The target is ferredoxin from Marinospirillum.

Target sequence: MALLWVGATKLSAAATQPLLDSLQAGGLAWRESCRNGVCGVCACQLIRGQIDYRGRQPHALDAKERKQGKILPCIAYPASEQLEISSPAHPLNSLPLSSL

Starting binder sequence: SQEELEAYRNPRIRRTHRMALNNIIRQIRAMRGPREVRRFVREIVDHLIERARKSRKYRMLNRMMIRRLRRVKRRKLQ

The two are predicted to dock like this:
């Protein structure tokens, strides 16, 4: 069981599931859509710790983005005892509809 | 480009994109509000446009997905 930090929020992240599942189980309204690494809606920044895609390919990240620490929580598994990630880099929509 | 054509013709890559599309369609079908559908599709399309601009490798597949999602949205909102 890894410790997952999102700002001041501390969550548990089981190594048996992608980070997105643990974020949602922890009550965070995380942006997502395809859940298989194609669209990039779930993307965020890995601040510290390590992840493992376990053979899945992050289609929505190029080599530069991966090197700079951008990750896809929908397919990224914990690979360290502690991780810290940013909240999503961009707002969910281009127009204000309702707050989450 | 050669990289673009290789990705477009790769059965595993095509299946991954098809699965993404199917999952998105399932979510759209479960939505009840027209505003919710428009917001959801707009966000995905904006990200796919960005990916098609930034990455040549998946550009054709991402552009195909954009067209399909716009069609699915239209039919849902009829």
């Amino acid at each position: 069981m890894a410790l997952l930090w999102v700002g001041a929020t501390k969550l548990s992240a089981a190594a048996t599931q992608p980070l997105l599942d643990s974020l949602q189980a922890g009550g965070l309204a995380w942006r997502e859509s395809c859940r298989n690494g194609v669209c990039g809606v779930c993307a965020c920044q890995l601040i510290r710790g390590q992840i493992d895609y376990r053979g899945r390919q992050p289609h929505a990240l190029d080599a530069k983005e991966r090197k700079q620490g951008k990750i896809l929580p929908c397919i990224a598994y914990p690979a360290s005892e502690q991780l810290e990630i940013s909240s999503p880099a961009h707002p969910l929509n281009s127009l204000p509809l309702s707050s989450l | 480009s050669q990289e673009e054509l290789e990705a477009y013709r790769n059965p595993r890559i095509r299946r991954t994109h098809r699965m993404a599309l199917n999952n998105i369609i399932r979510q759209i079908r479960a939505m009840r509000g027209p505003r919710e559908v428009r917001r959801f599709v707009r966000e995905i399309v904006d990200h796919l446009i960005e990916r098609a601009r930034k990455s040549r490798k998946y550009r054709m597949l991402n552009r195909m997905m954009i067209r399909r999602l716009r069609r699915v949205k239209r039919r849902k909102l009829q």

Nothing here was measured in an experiment: all structures and effects on binding are computational predictions.

What does I24S+Y58Q do to the starting binder?

Prediction: The pair is strongly deleterious, and no reliable binding pose emerges. Binder I24, in helix 2, rests against target C34, while the loop residue Y58 lies against target H59. Smaller, polar side chains probably weaken this packing, but the trial cannot separate the two effects.

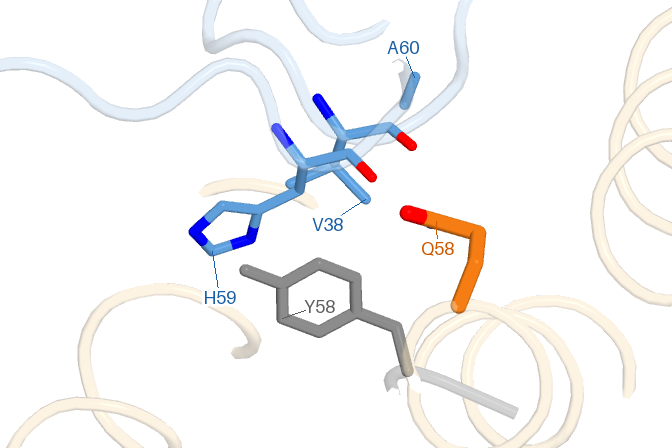
Y58Q near target V38, H59 and A60, overlaid on the earlier pose, with the old side chain gray, the new one orange and target residues blue. Only one of the repeated predictions is pictured each time, with dashes for its possible hydrogen bonds; the description keeps to bonds found in a majority of the models.

How does I24P fare?

Prediction: It ranks far worse than the start, again without a dependable pose. Proline lacks the backbone NH needed for helical hydrogen bonding, so it may distort helix 2 as well as disturb the contact with target C34.

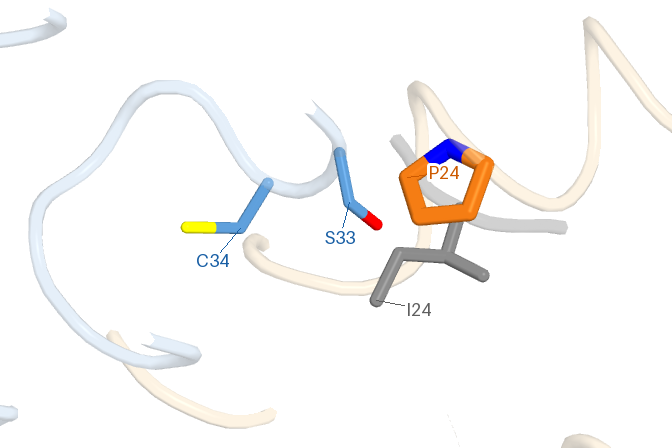
I24P beside target S33 and C34.

What happens with E43R in helix 3?

Prediction: The substitution is neutral and is not kept. Binder E43 forms a salt bridge with target R31 and touches L92, whereas arginine puts a positive charge near R31. That reversal makes little difference, suggesting that the bridge contributes little.

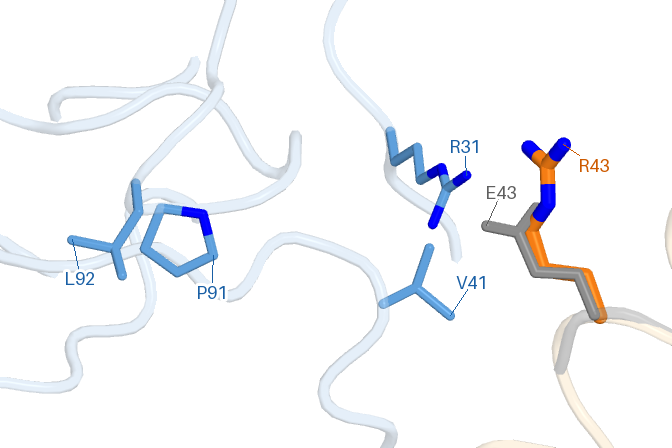
E43R with target R31, V41, P91 and L92.

What is the effect of N62Y in helix 4?

Prediction: It is strongly favored and gives the best design so far. Asparagine only grazes target V38. Tyrosine packs against it and hydrogen-bonds to the backbone of V38 and H59, so its reach, ring and hydroxyl all appear useful. Binder N23 and Q27 also gain contacts with target C34 and S33, respectively, while binder F40 and I44 lose theirs with S33.

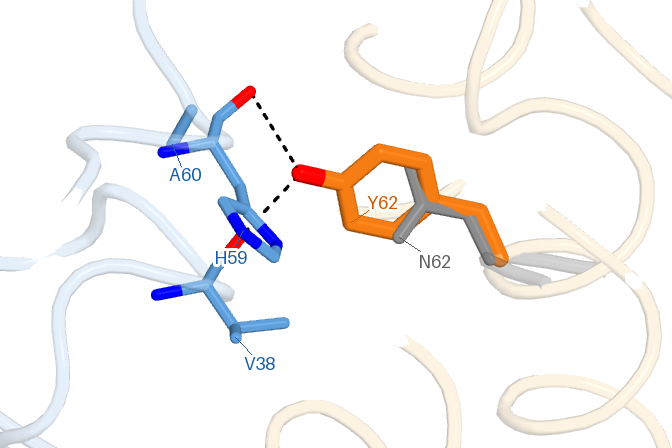
N62Y with target V38, H59 and A60.

With Y62 in place, what does I24A do?

Prediction: The variant ranks worse. Binder I24 now only brushes target S33 and C34, and alanine retains just a faint touch on S33. Binder N23 and Q27 lose the contacts they had just gained, although I44 returns to S33. Isoleucine's bulk may help seat its neighbors.

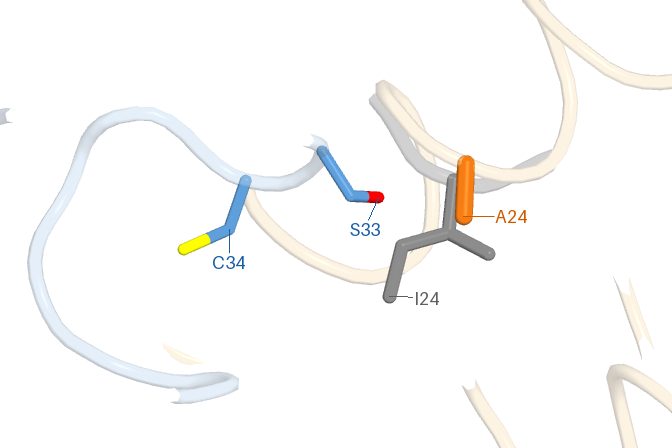
I24A beside target S33 and C34.

How does H17F in helix 2 compare?

Prediction: This substitution is harmful. Binder H17 packs against target V38 and hydrogen-bonds to H59. Phenylalanine touches both but cannot form that bond, which probably accounts for the loss.

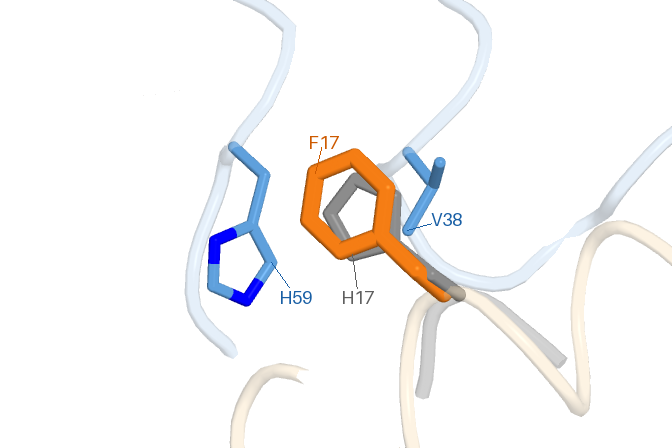
H17F with target V38 and H59.

What about A20I+N23L, both in helix 2?

Prediction: The calculation strongly disfavors the pair and finds no convincing pose. Binder A20 sits against target C34 and V38, where isoleucine may be too large. Leucine cannot reproduce the hydrogen bond from binder N23 to the C34 backbone. Either change could be responsible.

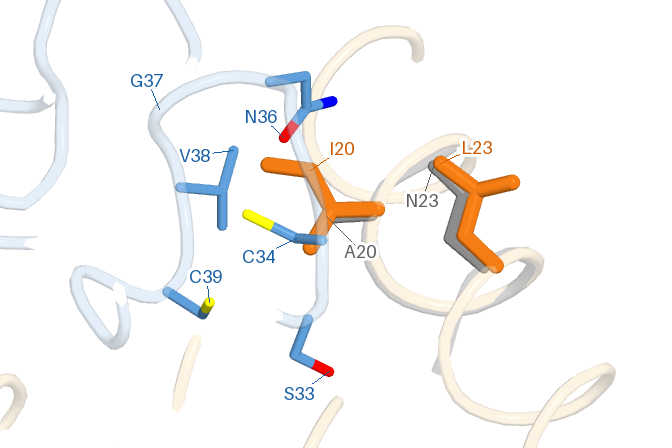
A20I+N23L overlaid on the earlier pose, near target S33, C34 and N36 through C39.

What does M19E+H47K bring?

Prediction: The pair is beneficial, and both substitutions enter the best design so far. Binder position 19, in helix 2, hardly reaches target N36 before or after. In helix 3, K47 packs against target G40 as well as the V41 that histidine touched, despite nearing the positive K70. Lysine's long chain may fit this surface better, but neither substitution is tested alone.

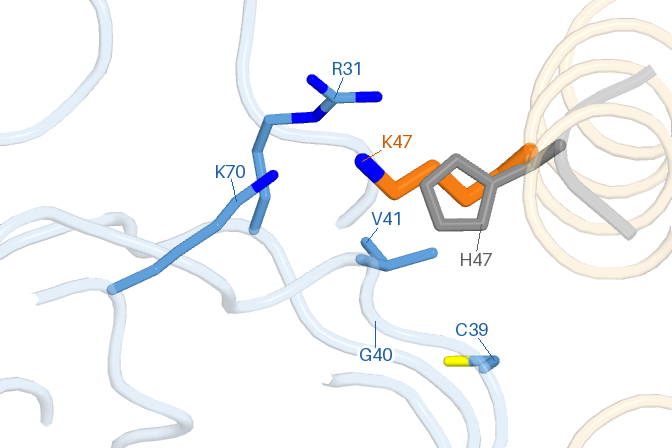
H47K with target R31, C39, G40, V41 and K70.

How is E19R+Y58L judged?

Prediction: It ranks worse. Binder R19 remains at the fringe of target N36, and L58 touches target H59 as tyrosine did, but binder K47 slips off G40. The lost ring or the added positive charge could matter, and the contacts do not settle which.

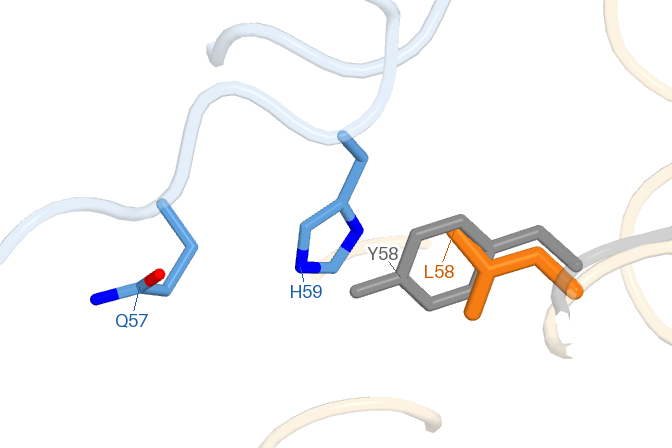
Y58L beside target Q57 and H59.

What does Q27R in helix 2 change?

Prediction: It is harmless but no better, so Q27 stays. Glutamine packs against and hydrogen-bonds to target S33. Arginine bonds to the S33 backbone and forms a salt bridge with E32, while binder I24 and E43 also gain contacts. Why these bring no advantage is unclear.

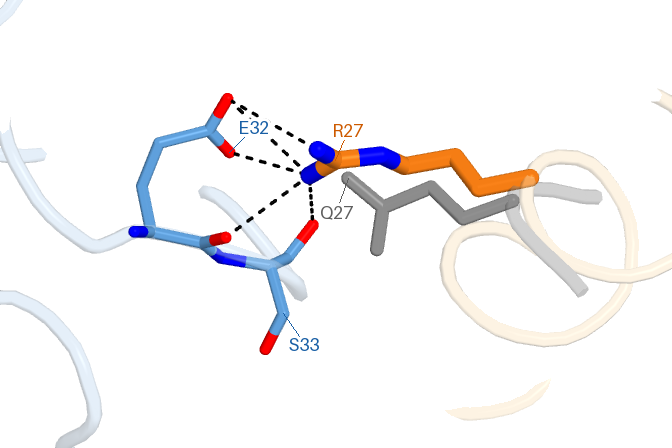
Q27R with target E32 and S33.

What is the outcome of A20V+E43R?

Prediction: The combination is very harmful, leaving the pose uncertain. Beforehand, binder A20 touches target V38, and binder E43 touches L97. Since E43R was neutral in the starting design, crowding by the branched valine is the likelier cause, though this trial does not isolate it.

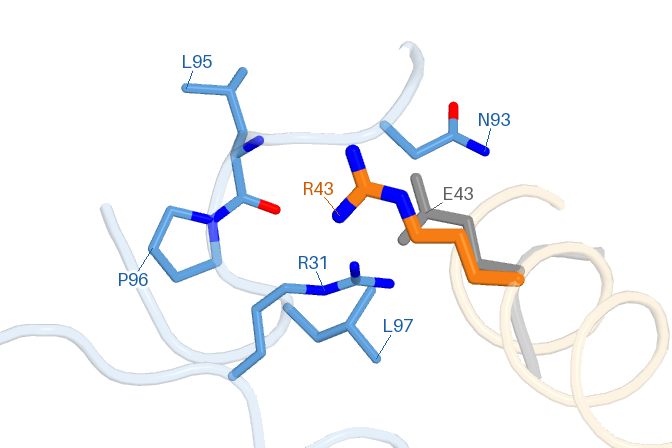
E43R overlaid on the earlier pose, near target R31, N93, L95, P96 and L97.

Where does I24N+Q27Y rank?

Prediction: Far below the best design so far, with no trustworthy pose. Asparagine puts a polar group where binder I24 skims target S33 and C34, and a bulky tyrosine replaces the glutamine bonded to S33. The result fits the earlier losses on replacing I24, but Q27Y may contribute.

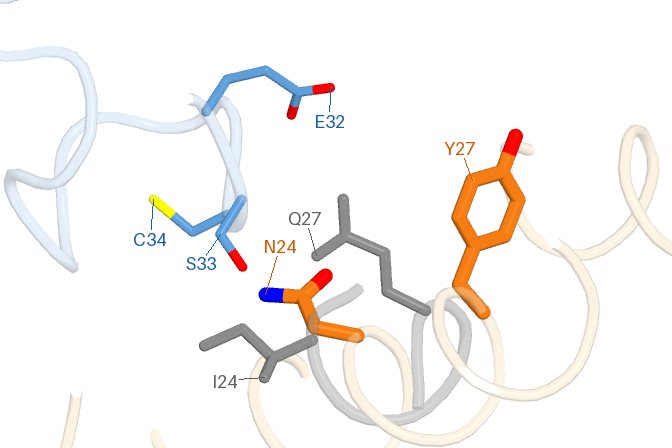
I24N+Q27Y overlaid on the earlier pose, near target E32, S33 and C34.

What follows from E19K+K47E?

Prediction: These charge reversals are strongly disfavored, and the binder adopts a different pose. Its position 19 loses even the light touch on target N36, while position 47 leaves G40 and V41 for H90 and L92. Either reversal may drive the shift.

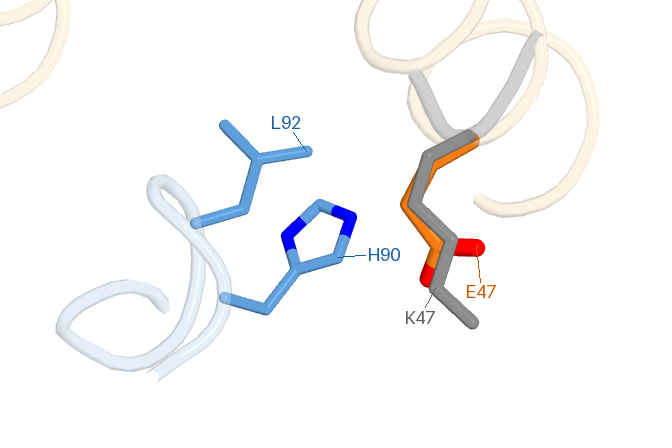
K47E near target H90 and L92, with the old binder overlaid on the new pose.

How does R68E in helix 4 perform?

Prediction: The effect is neutral, and it is not adopted. Neither side chain at binder position 68 makes lasting contact with the target, which probably explains the indifference to charge.

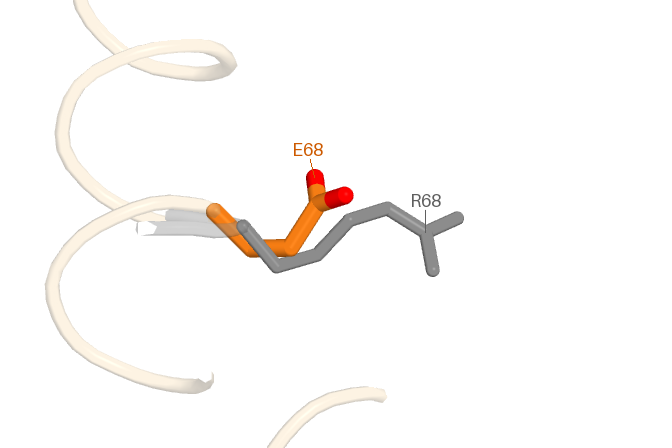
R68E, with no target residue close enough to be drawn.

What does Q27R+I44T do?

Prediction: The pair is helpful and becomes the best design so far. Binder R27 again reaches target E32 and the S33 backbone. In helix 3, position 44 trades a contact with target L97 for packing and a hydrogen bond at S33, a good match for threonine's hydroxyl. Binder I24 and F40 also settle against S33. Because Q27R alone was neutral in the same background, the gain appears to need T44, either by itself or together with R27.

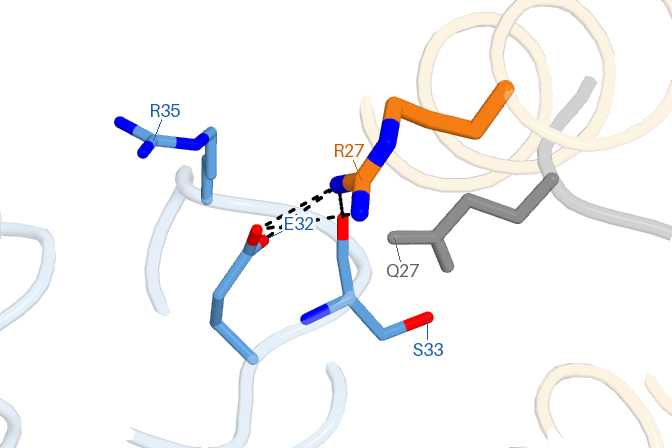
Q27R with target E32, S33 and R35.

What happens with K47E on its own?

Prediction: It is strongly deleterious. Binder E47 still packs against target G40 and V41 and even gains a salt bridge with R31, while binder R51 moves near the like-charged K70. These contacts do not explain so large a loss, but both trials with glutamate here suggest that a negative charge suits the site poorly.

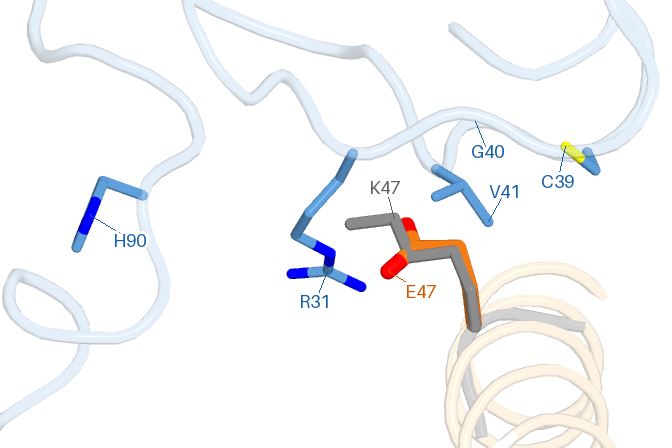
K47E with target R31, C39, G40, V41 and H90.

Which design is best overall?

Prediction: The one carrying M19E+Q27R+I44T+H47K+N62Y, which ranks far better than the start and has a confidently modelled interface.

Final binder sequence: SQEELEAYRNPRIRRTHREALNNIIRRIRAMRGPREVRRFVRETVDKLIERARKSRKYRMLYRMMIRRLRRVKRRKLQ

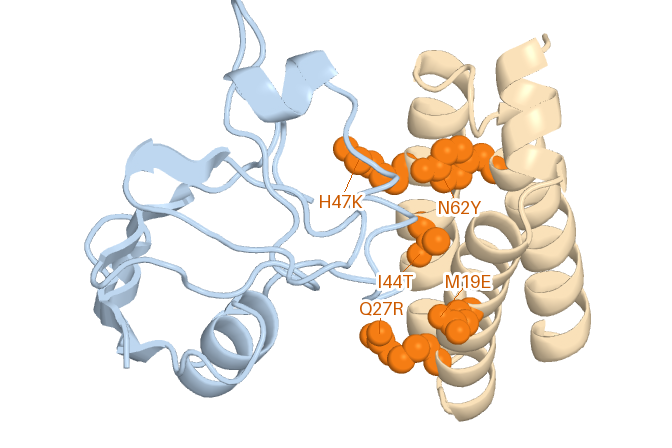
The final complex, with the target pale blue, the binder pale orange and side chains that differ from the start as orange spheres.

What does this target want from a binder?

The predictions favor side chains that combine packing with hydrogen bonds to the target's loops. Around target V38 and H59, that means tyrosine at binder position 62, the clearest single gain, and histidine at 17. Around target E32, S33 and C34, they favor isoleucine at binder position 24 and the pairing of R27 with a small hydroxyl-bearing T44. Lysine suits position 47, against target G40 and V41. Binder A20, N23 and Y58 seem worth keeping, though they are only changed in pairs. Binder R51 and K54 form salt bridges with target E65 but are untested.

The calculations argue against shrinking I24 or replacing it with proline, removing the hydrogen bond at 17, placing glutamate at 47 and, less certainly, enlarging A20. Charge reversal at 43 or 68 matters little on its own, and a new salt bridge does not by itself ensure better predicted binding.